The target was a bacterial DinB-like domain-containing protein.

Target sequence: MQEVLGRPHAQRLRHDLDEIRAELVQAVNELTPGGFDWAPRPDMRSCKQLLQEVGAMEALSRRWVTHRELPDWEATSQALGGEDAPSTLSALEGVRSETLEYLDRCTEEQLETPIPIPEEWRQYFEGTSEIEPEELLRWVARHEYYHVGQLNTYGFLRAANGGLQSGA

Starting nanobody, numbered sequentially along the chain: QVQLVESGGGLVQAGGSLRLSCGASGTTLFIPLMGWYRQASGKQRELVASILFGFSTKYADSVKGRFTISRDNAKNTVYLQMNSLKPEDTAVYYCKAIAGFGASGETYWGQGTQVTVSS

The two are predicted to dock like this:
Amino acid sequence: MQEVLGRPHAQRLRHDLDEIRAELVQAVNELTPGGFDWAPRPDMRSCKQLLQEVGAMEALSRRWVTHRELPDWEATSQALGGEDAPSTLSALEGVRSETLEYLDRCTEEQLETPIPIPEEWRQYFEGTSEIEPEELLRWVARHEYYHVGQLNTYGFLRAANGGLQSGA
Amino acid sequence: QVQLVESGGGLVQAGGSLRLSCGASGTTLFIPLMGWYRQASGKQRELVASILFGFSTKYADSVKGRFTISRDNAKNTVYLQMNSLKPEDTAVYYCKAIAGFGASGETYWGQGTQVTVSS
């Protein structure tokens, strides 16, 4: 086994991605099946929709890093949604496996060498024209963790409301 | 529609501090970017600070070390702590948010709050 020694950024990214995913799965399992299509208000996204957003952010970011391709956000999100939480989480695992495959093959130099930001994303990076792949994939981890917190809050709110109005 | 309401502007002496707030309403589902721009009389609107979903921050060089942007995601509220204010910081300060991501992303602006720094 060729060791990944001397690749601390790839290893730390993988560690964070794994730890955050474990928390995501726990939050989803505690909220579902009843909360899969539920949201606290009609103008908020459901658990399903938040999972689709998590997967799409990772898929687009990884595809840009590896191929300089930016798939359509809405189409990617839609394709990741399953009929239930297990099938949707399985789709997210498919996206994750491609990220991990890249992390297994990349060098630290590749992770630290800036790449152009997609034109469509430029306004989110306010005057920045380049980003390191490490930073972009770290962003994927931060984005997912935010939604773990949101889904945990959904769980508390749903329990407090006695499971009122599944799926709004 | 996302609606942005700024507050916290006013008149302050040089060396003083102000804290601006901007609350977003109308939707809270996904607002990846919130930030502050400013426009001095006769000049173009320029970035002051922005915060990307999570904790990535960006500052104009002229305010680094003096201004701090922060965000309360539960309230969809962005803050700008402005310390060591200078007369050249005088401007109307506008809140910016981008709601949605990719093809769905839409930019929203507040009406602005005046900051005046006297010498």
């Amino acid at each position: 086994m060729q060791e990944v020694l001397g690749r601390p950024h790839a290893q730390r990214l993988r560690h964070d991605l794994d730890e955050i995913r474990a928390e995501l799965v726990q939050a989803v399992n505690e909220l579902t099946p009843g909360g899969f299509d539920w949201a606290p208000r009609p103008d908020m996204r459901s658990c399903k929709q938040l999972l689709q957003e998590v997967g799409a952010m990772e898929a687009l970011s990884r595809r840009w890093v590896t191929h300089r391709e930016l798939p359509d956000w809405e189409a990617t999100s839609q394709a990741l949604g399953g009929e239930d939480a297990p099938s949707t989480l399985s789709a997210l695992e498919g996206v994750r496996s491609e990220t991990l495959e890249y992390l297994d093959r990349c060098t630290e130099e590749q992770l630290e060498t800036p790449i152009p930001i997609p034109e469509e994303w430029r306004q989110y990076f306010e005057g920045t024209s380049e980003i390191e792949p490490e930073e972009l994939l770290r962003w994927v981890a931060r984005h997912e963790y935010y939604h773990v917190g949101q889904l945990n809050t959904y769980g508390f709110l749903r329990a407090a409301n006695g499971g009122l109005q599944s799926g709004a | 529609q996302v609606q942005l309401v700024e507050s916290g502007g006013g008149l302050v002496q040089a060396g003083g501090s102000l804290r601006l707030s901007c609350g977003a309403s109308g939707t809270t589902l996904f607002i990846p970017l919130m930030g502050w721009y400013r426009q001095a009389s006769g000049k173009q609107r320029e970035l002051v600070a922005s915060i990307l979903f999570g904790f990535s921050t960006k500052y104009a060089d002229s305010v680094k070390g003096r201004f701090t942007i922060s965000r309360d995601n539960a309230k969809n509220t962005v803050y700008l702590q402005m310390n060591s204010l200078k007369p050249e910081d005088t401007a109307v300060y506008y809140c910016k948010a981008i709601a949605g991501f990719g093809a769905s992303g839409e930019t929203y602006w507040g009406q602005g709050t005046q900051v005046t720094v006297s010498s």

All structures and effects on binding described here were computational predictions, not measurements.

The first candidate carried L52T in CDR2, a change predicted to hurt binding severely. In the starting design, which served as the reference until a candidate improved on it, L52 lay against target Y124, F125 and W139. With threonine, the binder could not be placed reliably. A shorter, partly polar side chain probably covered this aromatic cluster poorly, and leucine was kept.

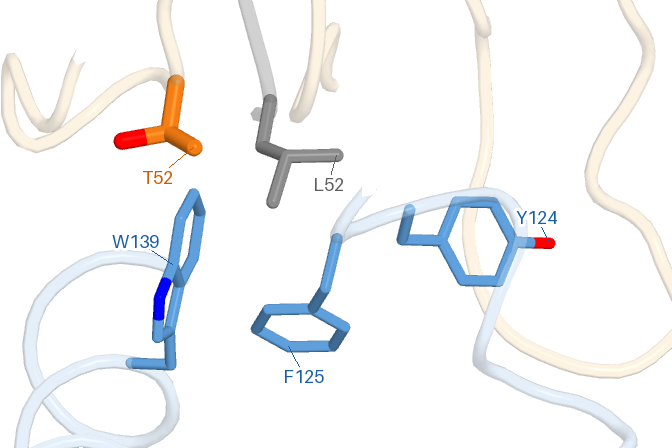
L52T beside target Y124, F125 and W139, with the old side chain in gray, the new one in orange and target residues in blue. In every panel, a dashed line is a polar contact in that particular model; some don't hold up in repeat predictions, and the text doesn't count them.

Introducing F101L into CDR3 decreased the binder's predicted affinity. Leucine touched the same target residues as phenylalanine (M57, W73, W121 and Y124), while binder F55 and A74 gained contacts with target Y146 and M44, respectively. The list of partners therefore did not explain the loss, although a flat ring may have fitted these largely aromatic neighbours more closely. The edit was discarded.

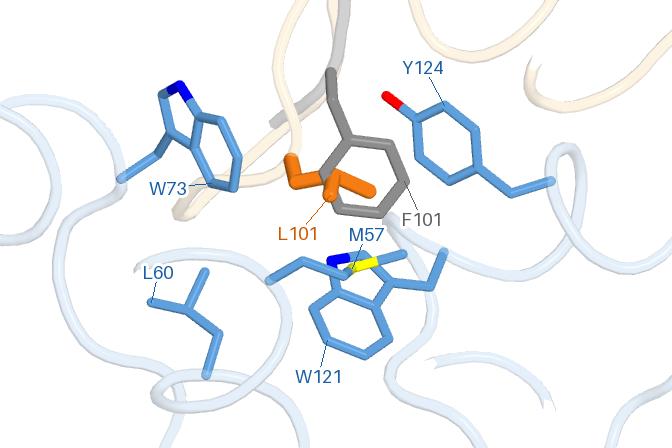
F101L among target M57, L60, W73, W121 and Y124.

With F101R, the modelled hold on the target loosened greatly. No dependable bound arrangement emerged once arginine replaced the ring that had rested on target M57, W73, W121 and Y124. Burying a charge among these side chains was presumably costly, and F101 remained.

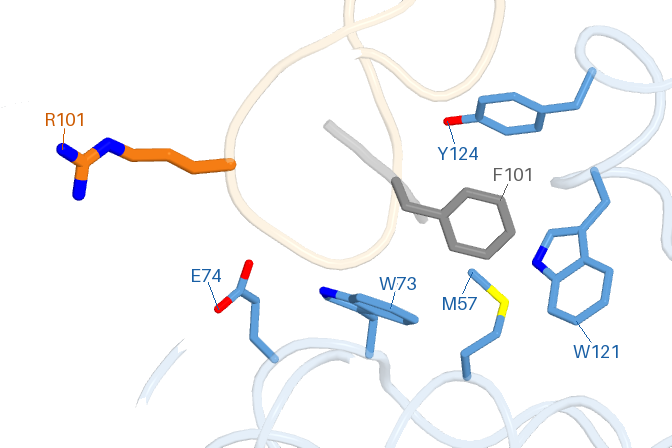
F101R laid onto the reference pose, with target M57, W73, E74, W121 and Y124.

In terms of predicted binding, I98H in CDR3 made the binder inferior to the reference. Histidine retained isoleucine's packing against target Q123 and Y124 and added a hydrogen bond to Q123. Elsewhere, binder F55 gained target H143 and Y146, but binder L52 lost target F125. The new bond apparently did not compensate for giving up a nonpolar side chain, and the edit was dropped.

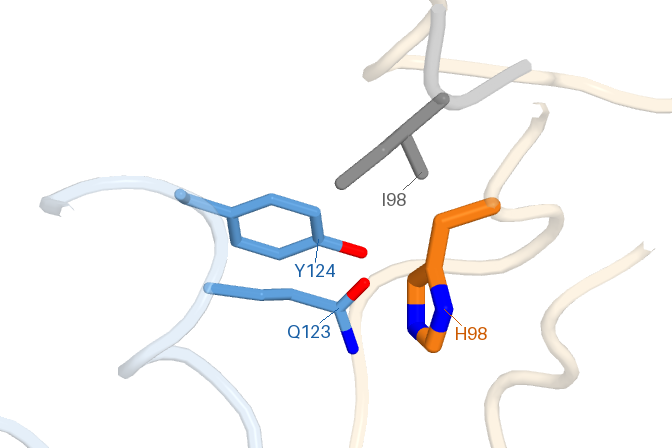
I98H next to target Q123 and Y124.

The L33D variant, altered in CDR1, was expected to bind far less avidly than the reference. Leucine had contacted target Y124 and E126, whereas aspartate yielded no trustworthy complex. Repulsion from the target's E126 carboxylate, together with lost hydrophobic packing, was a plausible cause. The reference was unchanged.

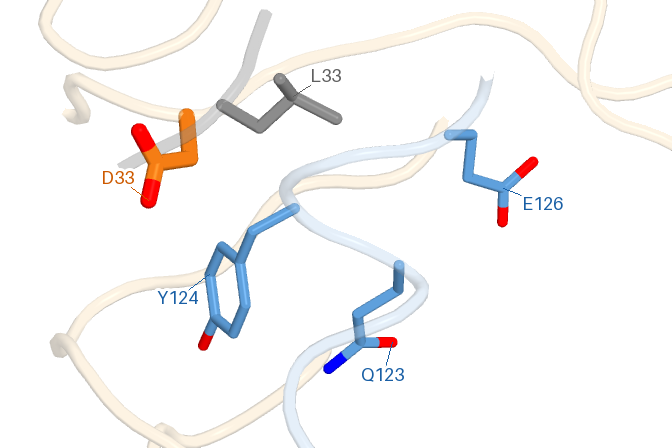
L33D near target Q123, Y124 and E126.

Judged against the reference, G102Q in CDR3 conferred improved binding in the prediction. Glycine had only grazed target Y124. Glutamine reached target L70, W73, E120 and W121, formed hydrogen bonds with W121 and the backbone of P71, and bonded to Y124 through its own backbone. Binder F30 also gained target R45, and binder F55 gained target W139 and H143. A long side chain with a neutral polar tip seemed to suit this mixed surface, and the candidate became the reference.

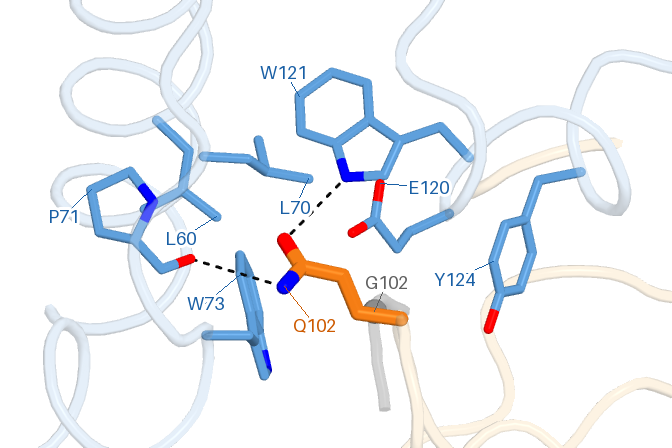
G102Q with target L70, P71, W73, E120, W121 and Y124.

The S56Y change in CDR2 was predicted to help binding. Serine had scarcely reached target W139, but tyrosine packed against both F125 and W139, probably extending the binder's cover of the aromatic cluster. Binder S50 and F53 picked up target E126 and E53, respectively, while binder F30 lost target W73. S56Y was carried forward alongside G102Q.

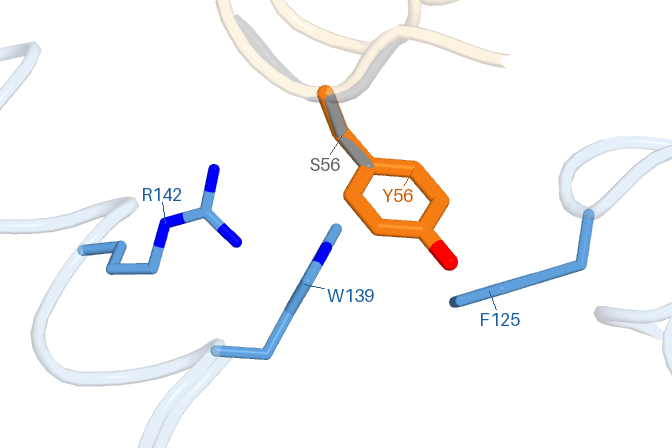
S56Y beside target F125, W139 and R142.

Introducing F55M at the neighbouring position lowered the computed affinity. Phenylalanine had spanned W139, R142, H143 and Y146 along a target helix, and methionine retained only R142. Binder F53 also lost target E53, although binder F30 and N73 gained contacts. The flexible chain seemed a poor substitute for a broad, rigid ring, so F55 stayed.

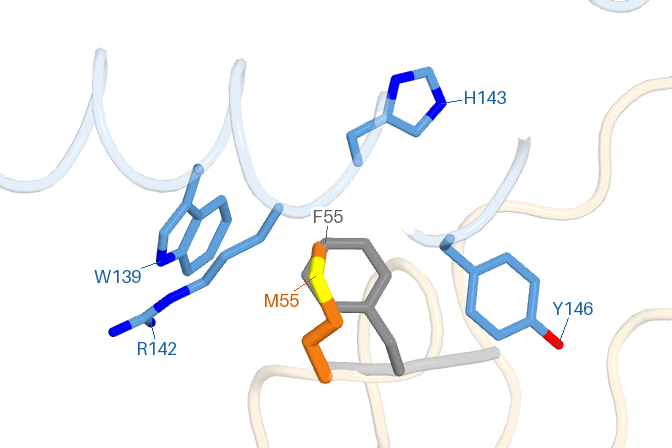
F55M against target W139, R142, H143 and Y146.

With I98N, the binder's predicted grip weakened sharply. Isoleucine had leaned on target Q123 and Y124, but the asparagine variant had no well-defined position on the target. Taken with the histidine result, this suggested a need for nonpolar bulk, which the small amide supplied even less well. Isoleucine was retained.

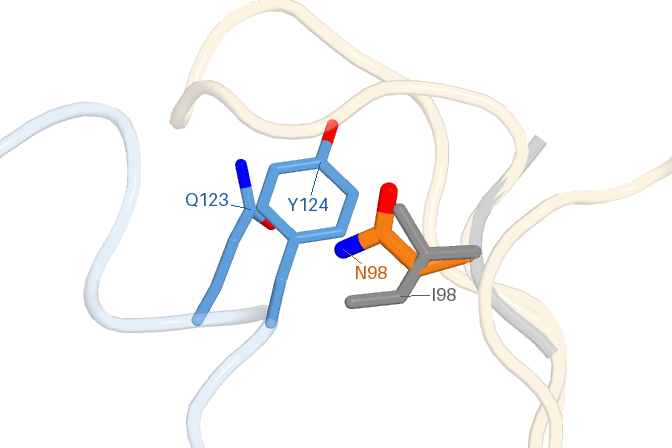
I98N laid onto the reference pose, with target Q123 and Y124.

In modelled binding, F55W left the candidate inferior to the reference. Tryptophan kept target W139 and R142 but gave up H143 and Y146, and binder F53 again lost target E53. Aromatic character alone was apparently insufficient, perhaps because the larger ring could not lie along the helix as phenylalanine did. The edit was not adopted.

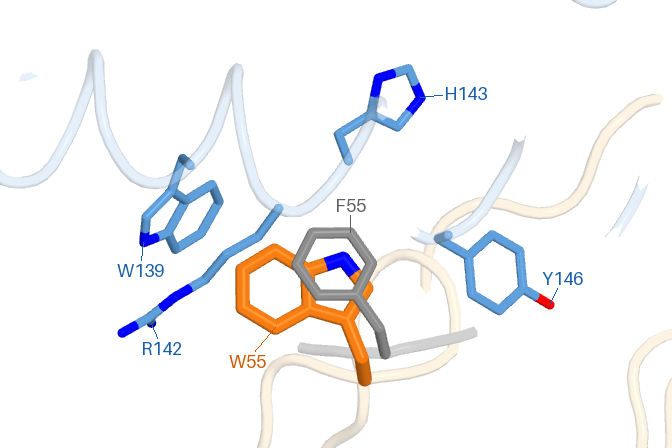
F55W against target W139, R142, H143 and Y146.

The F101L variant, now built on the reference containing G102Q and S56Y, was predicted to bind much less avidly. Phenylalanine still sat among target M57, W73, W121 and Y124, but this time leucine gave no reliable complex. The intervening gains had evidently not made the ring dispensable, though the contacts did not show why the penalty grew. F101 was kept.

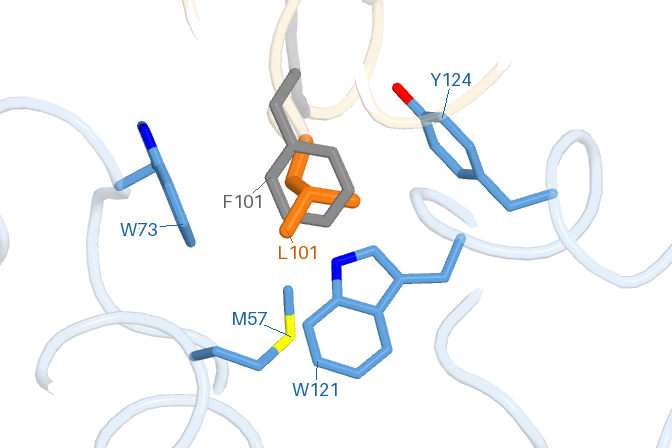
F101L among target M57, W73, W121 and Y124.

Judged against the reference, the reversion Q102G conferred essentially no change in predicted binding. Glutamine's contacts with target L70, P71, W73 and W121 disappeared, but the backbone hydrogen bond to target Y124 survived, and the backbone of binder A103 formed a new one to target E120. Backbone interactions may have compensated, so the side chain seemed less important here than its earlier gain had implied. Q102 stayed in the reference.

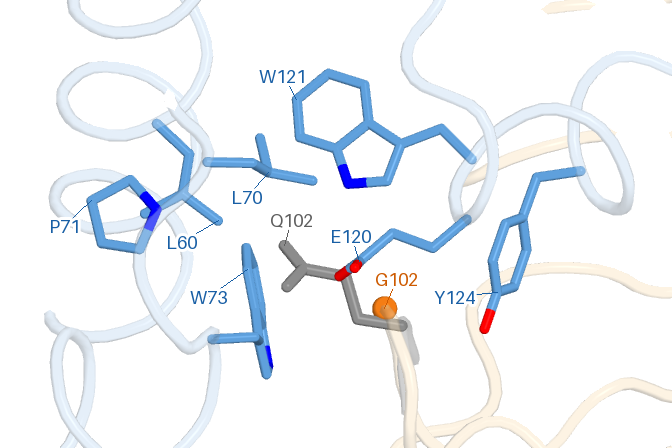
Q102G with target L70, P71, W73, E120, W121 and Y124.

The F101K change was computed to harm binding greatly. With lysine in place of the ring that contacted target M57, W73, W121 and Y124, the binder's placement became uncertain. As with arginine, a charged, flexible chain appeared ill suited to this hydrophobic pocket, and the edit was rejected.

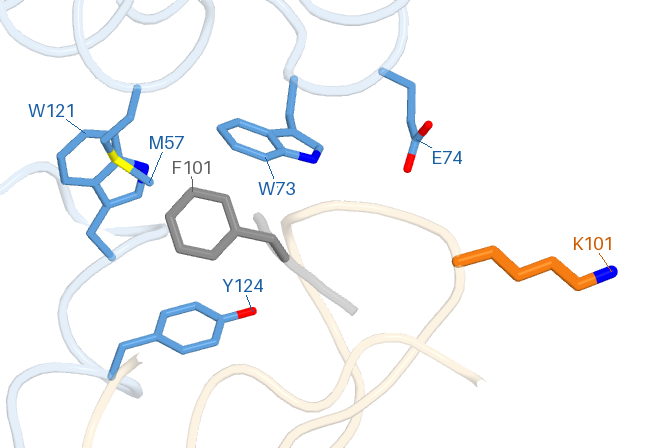
F101K laid onto the reference pose, with target M57, W73, E74, W121 and Y124.

Introducing L33Y into CDR1 increased the predicted affinity. In the reference, leucine touched only target Y124. Tyrosine preserved that contact and both packed against and hydrogen-bonded to target E126, although binder Y37 and S50 ceased to pack on that glutamate. Unlike aspartate, tyrosine offered a ring to the aromatic neighbour and a neutral donor to the carboxylate, which probably explained their opposite effects. This candidate became the reference.

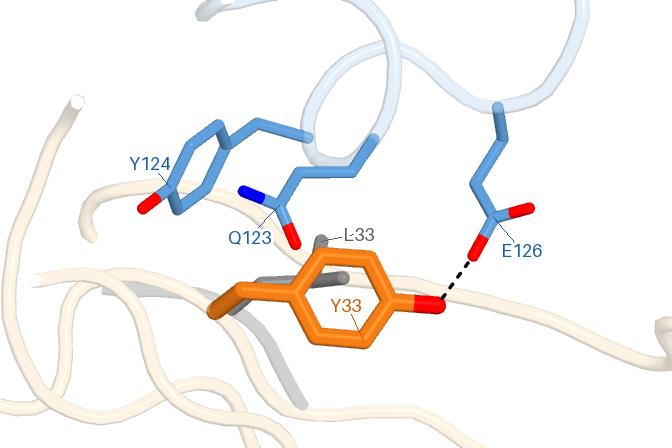
L33Y near target Q123, Y124 and E126.

With F30R in CDR1, the computed hold on the target loosened. Phenylalanine had rested against target R45, E53 and W73. Arginine formed a salt bridge with E53, but lost W73 and brought its positive charge close to R45, while binder P32 lost target Y124. Repulsion and reduced packing presumably outweighed the salt bridge, and F30 was retained.

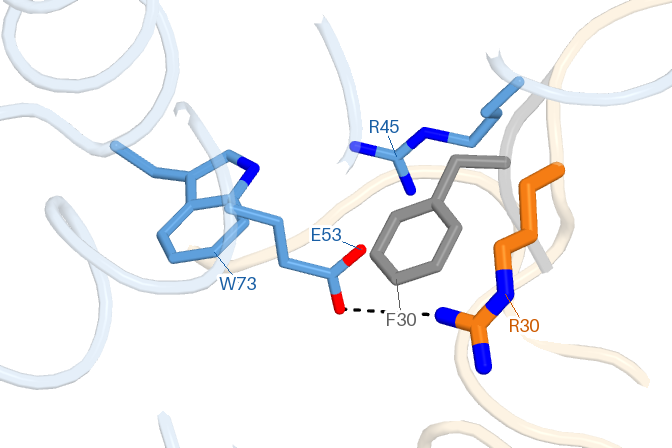
F30R beside target R45, E53 and W73.

In terms of expected binding, G105S in CDR3 put the candidate on par with the reference. Glycine had made only marginal contact with target Y124. Serine added a hydrogen bond to target Q123, but binder P32 lost its packing on target Y124. These small effects may have cancelled, and the edit was not carried forward.

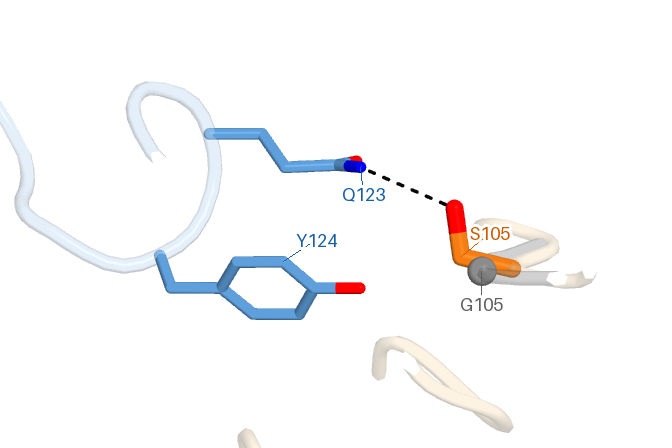
G105S next to target Q123 and Y124.

The F101V variant was predicted to bind far less avidly than the reference. Of target M57, W73, W121 and Y124, valine reached only W73. Binder Q102 gained a hydrogen bond to that tryptophan's backbone, but binder F30, F53 and A74 lost target R45, E53 and M44, respectively. Although hydrophobic, valine was probably too small to fill the pocket, and it was discarded.

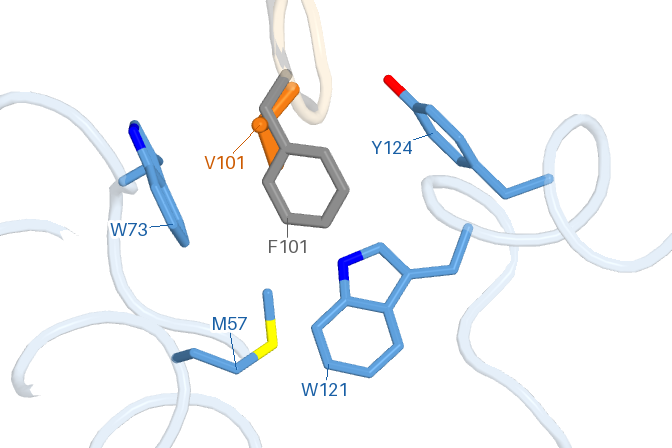
F101V among target M57, W73, W121 and Y124.

Compared with the reference, G100N in CDR3 conferred greatly diminished binding in the prediction. The glycine backbone had hydrogen-bonded to target Y124, whereas asparagine produced no credible binding mode. A side chain may have crowded that tyrosine or disfavoured the loop conformation that presented binder F101. Glycine was kept.

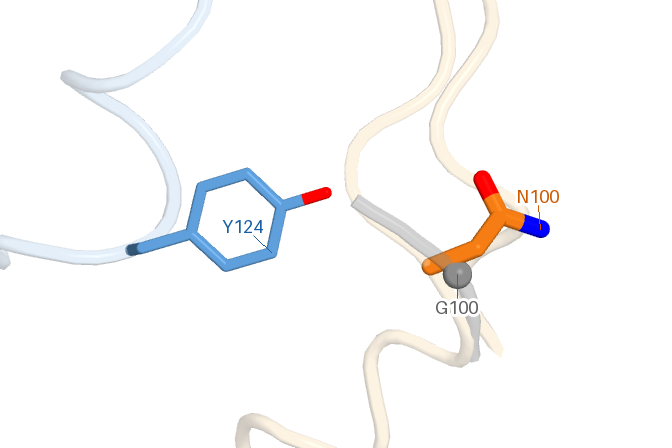
G100N laid onto the reference pose, with target Y124.

The best design overall combined L33Y, S56Y and G102Q, and was predicted to bind far better than the starting nanobody, with a confidently modelled interface.

Final sequence: QVQLVESGGGLVQAGGSLRLSCGASGTTLFIPYMGWYRQASGKQRELVASILFGFYTKYADSVKGRFTISRDNAKNTVYLQMNSLKPEDTAVYYCKAIAGFQASGETYWGQGTQVTVSS

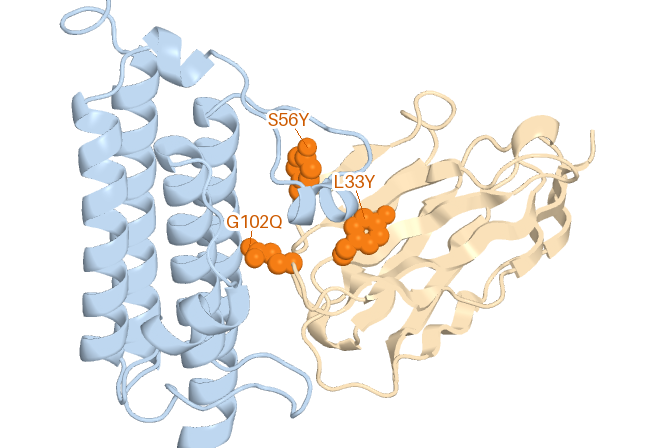
The whole final complex, with the target in pale blue, the binder in pale orange and the side chains that differ from the start as orange spheres.

Taken together, the predictions favored a binder that covered the target's aromatic surfaces with closely fitting hydrophobic side chains. Binder F101, set among target M57, W73, W121 and Y124, outperformed every aliphatic or charged replacement tried, and binder F55 suited the target helix from W139 to Y146 better than methionine or tryptophan. Nonpolar bulk was favored at binder L52 and I98, glycine at position 100, and tyrosine at position 56, against target F125 and W139. Target E126 was best met by hydrogen-bond donors and positive charge, supplied by binder Y33, Y37 and K96, although only position 33 was varied. Glutamine at binder position 102 helped initially but later appeared dispensable, and serine at 105 was merely tolerated.

The predictions disfavored shrinking the hydrophobic anchors or making them polar, replacing binder G100 with a larger residue, and placing an acid near target E126 or a base near target R45. A new hydrogen bond or salt bridge appeared most useful when the edited residue also kept its nonpolar packing.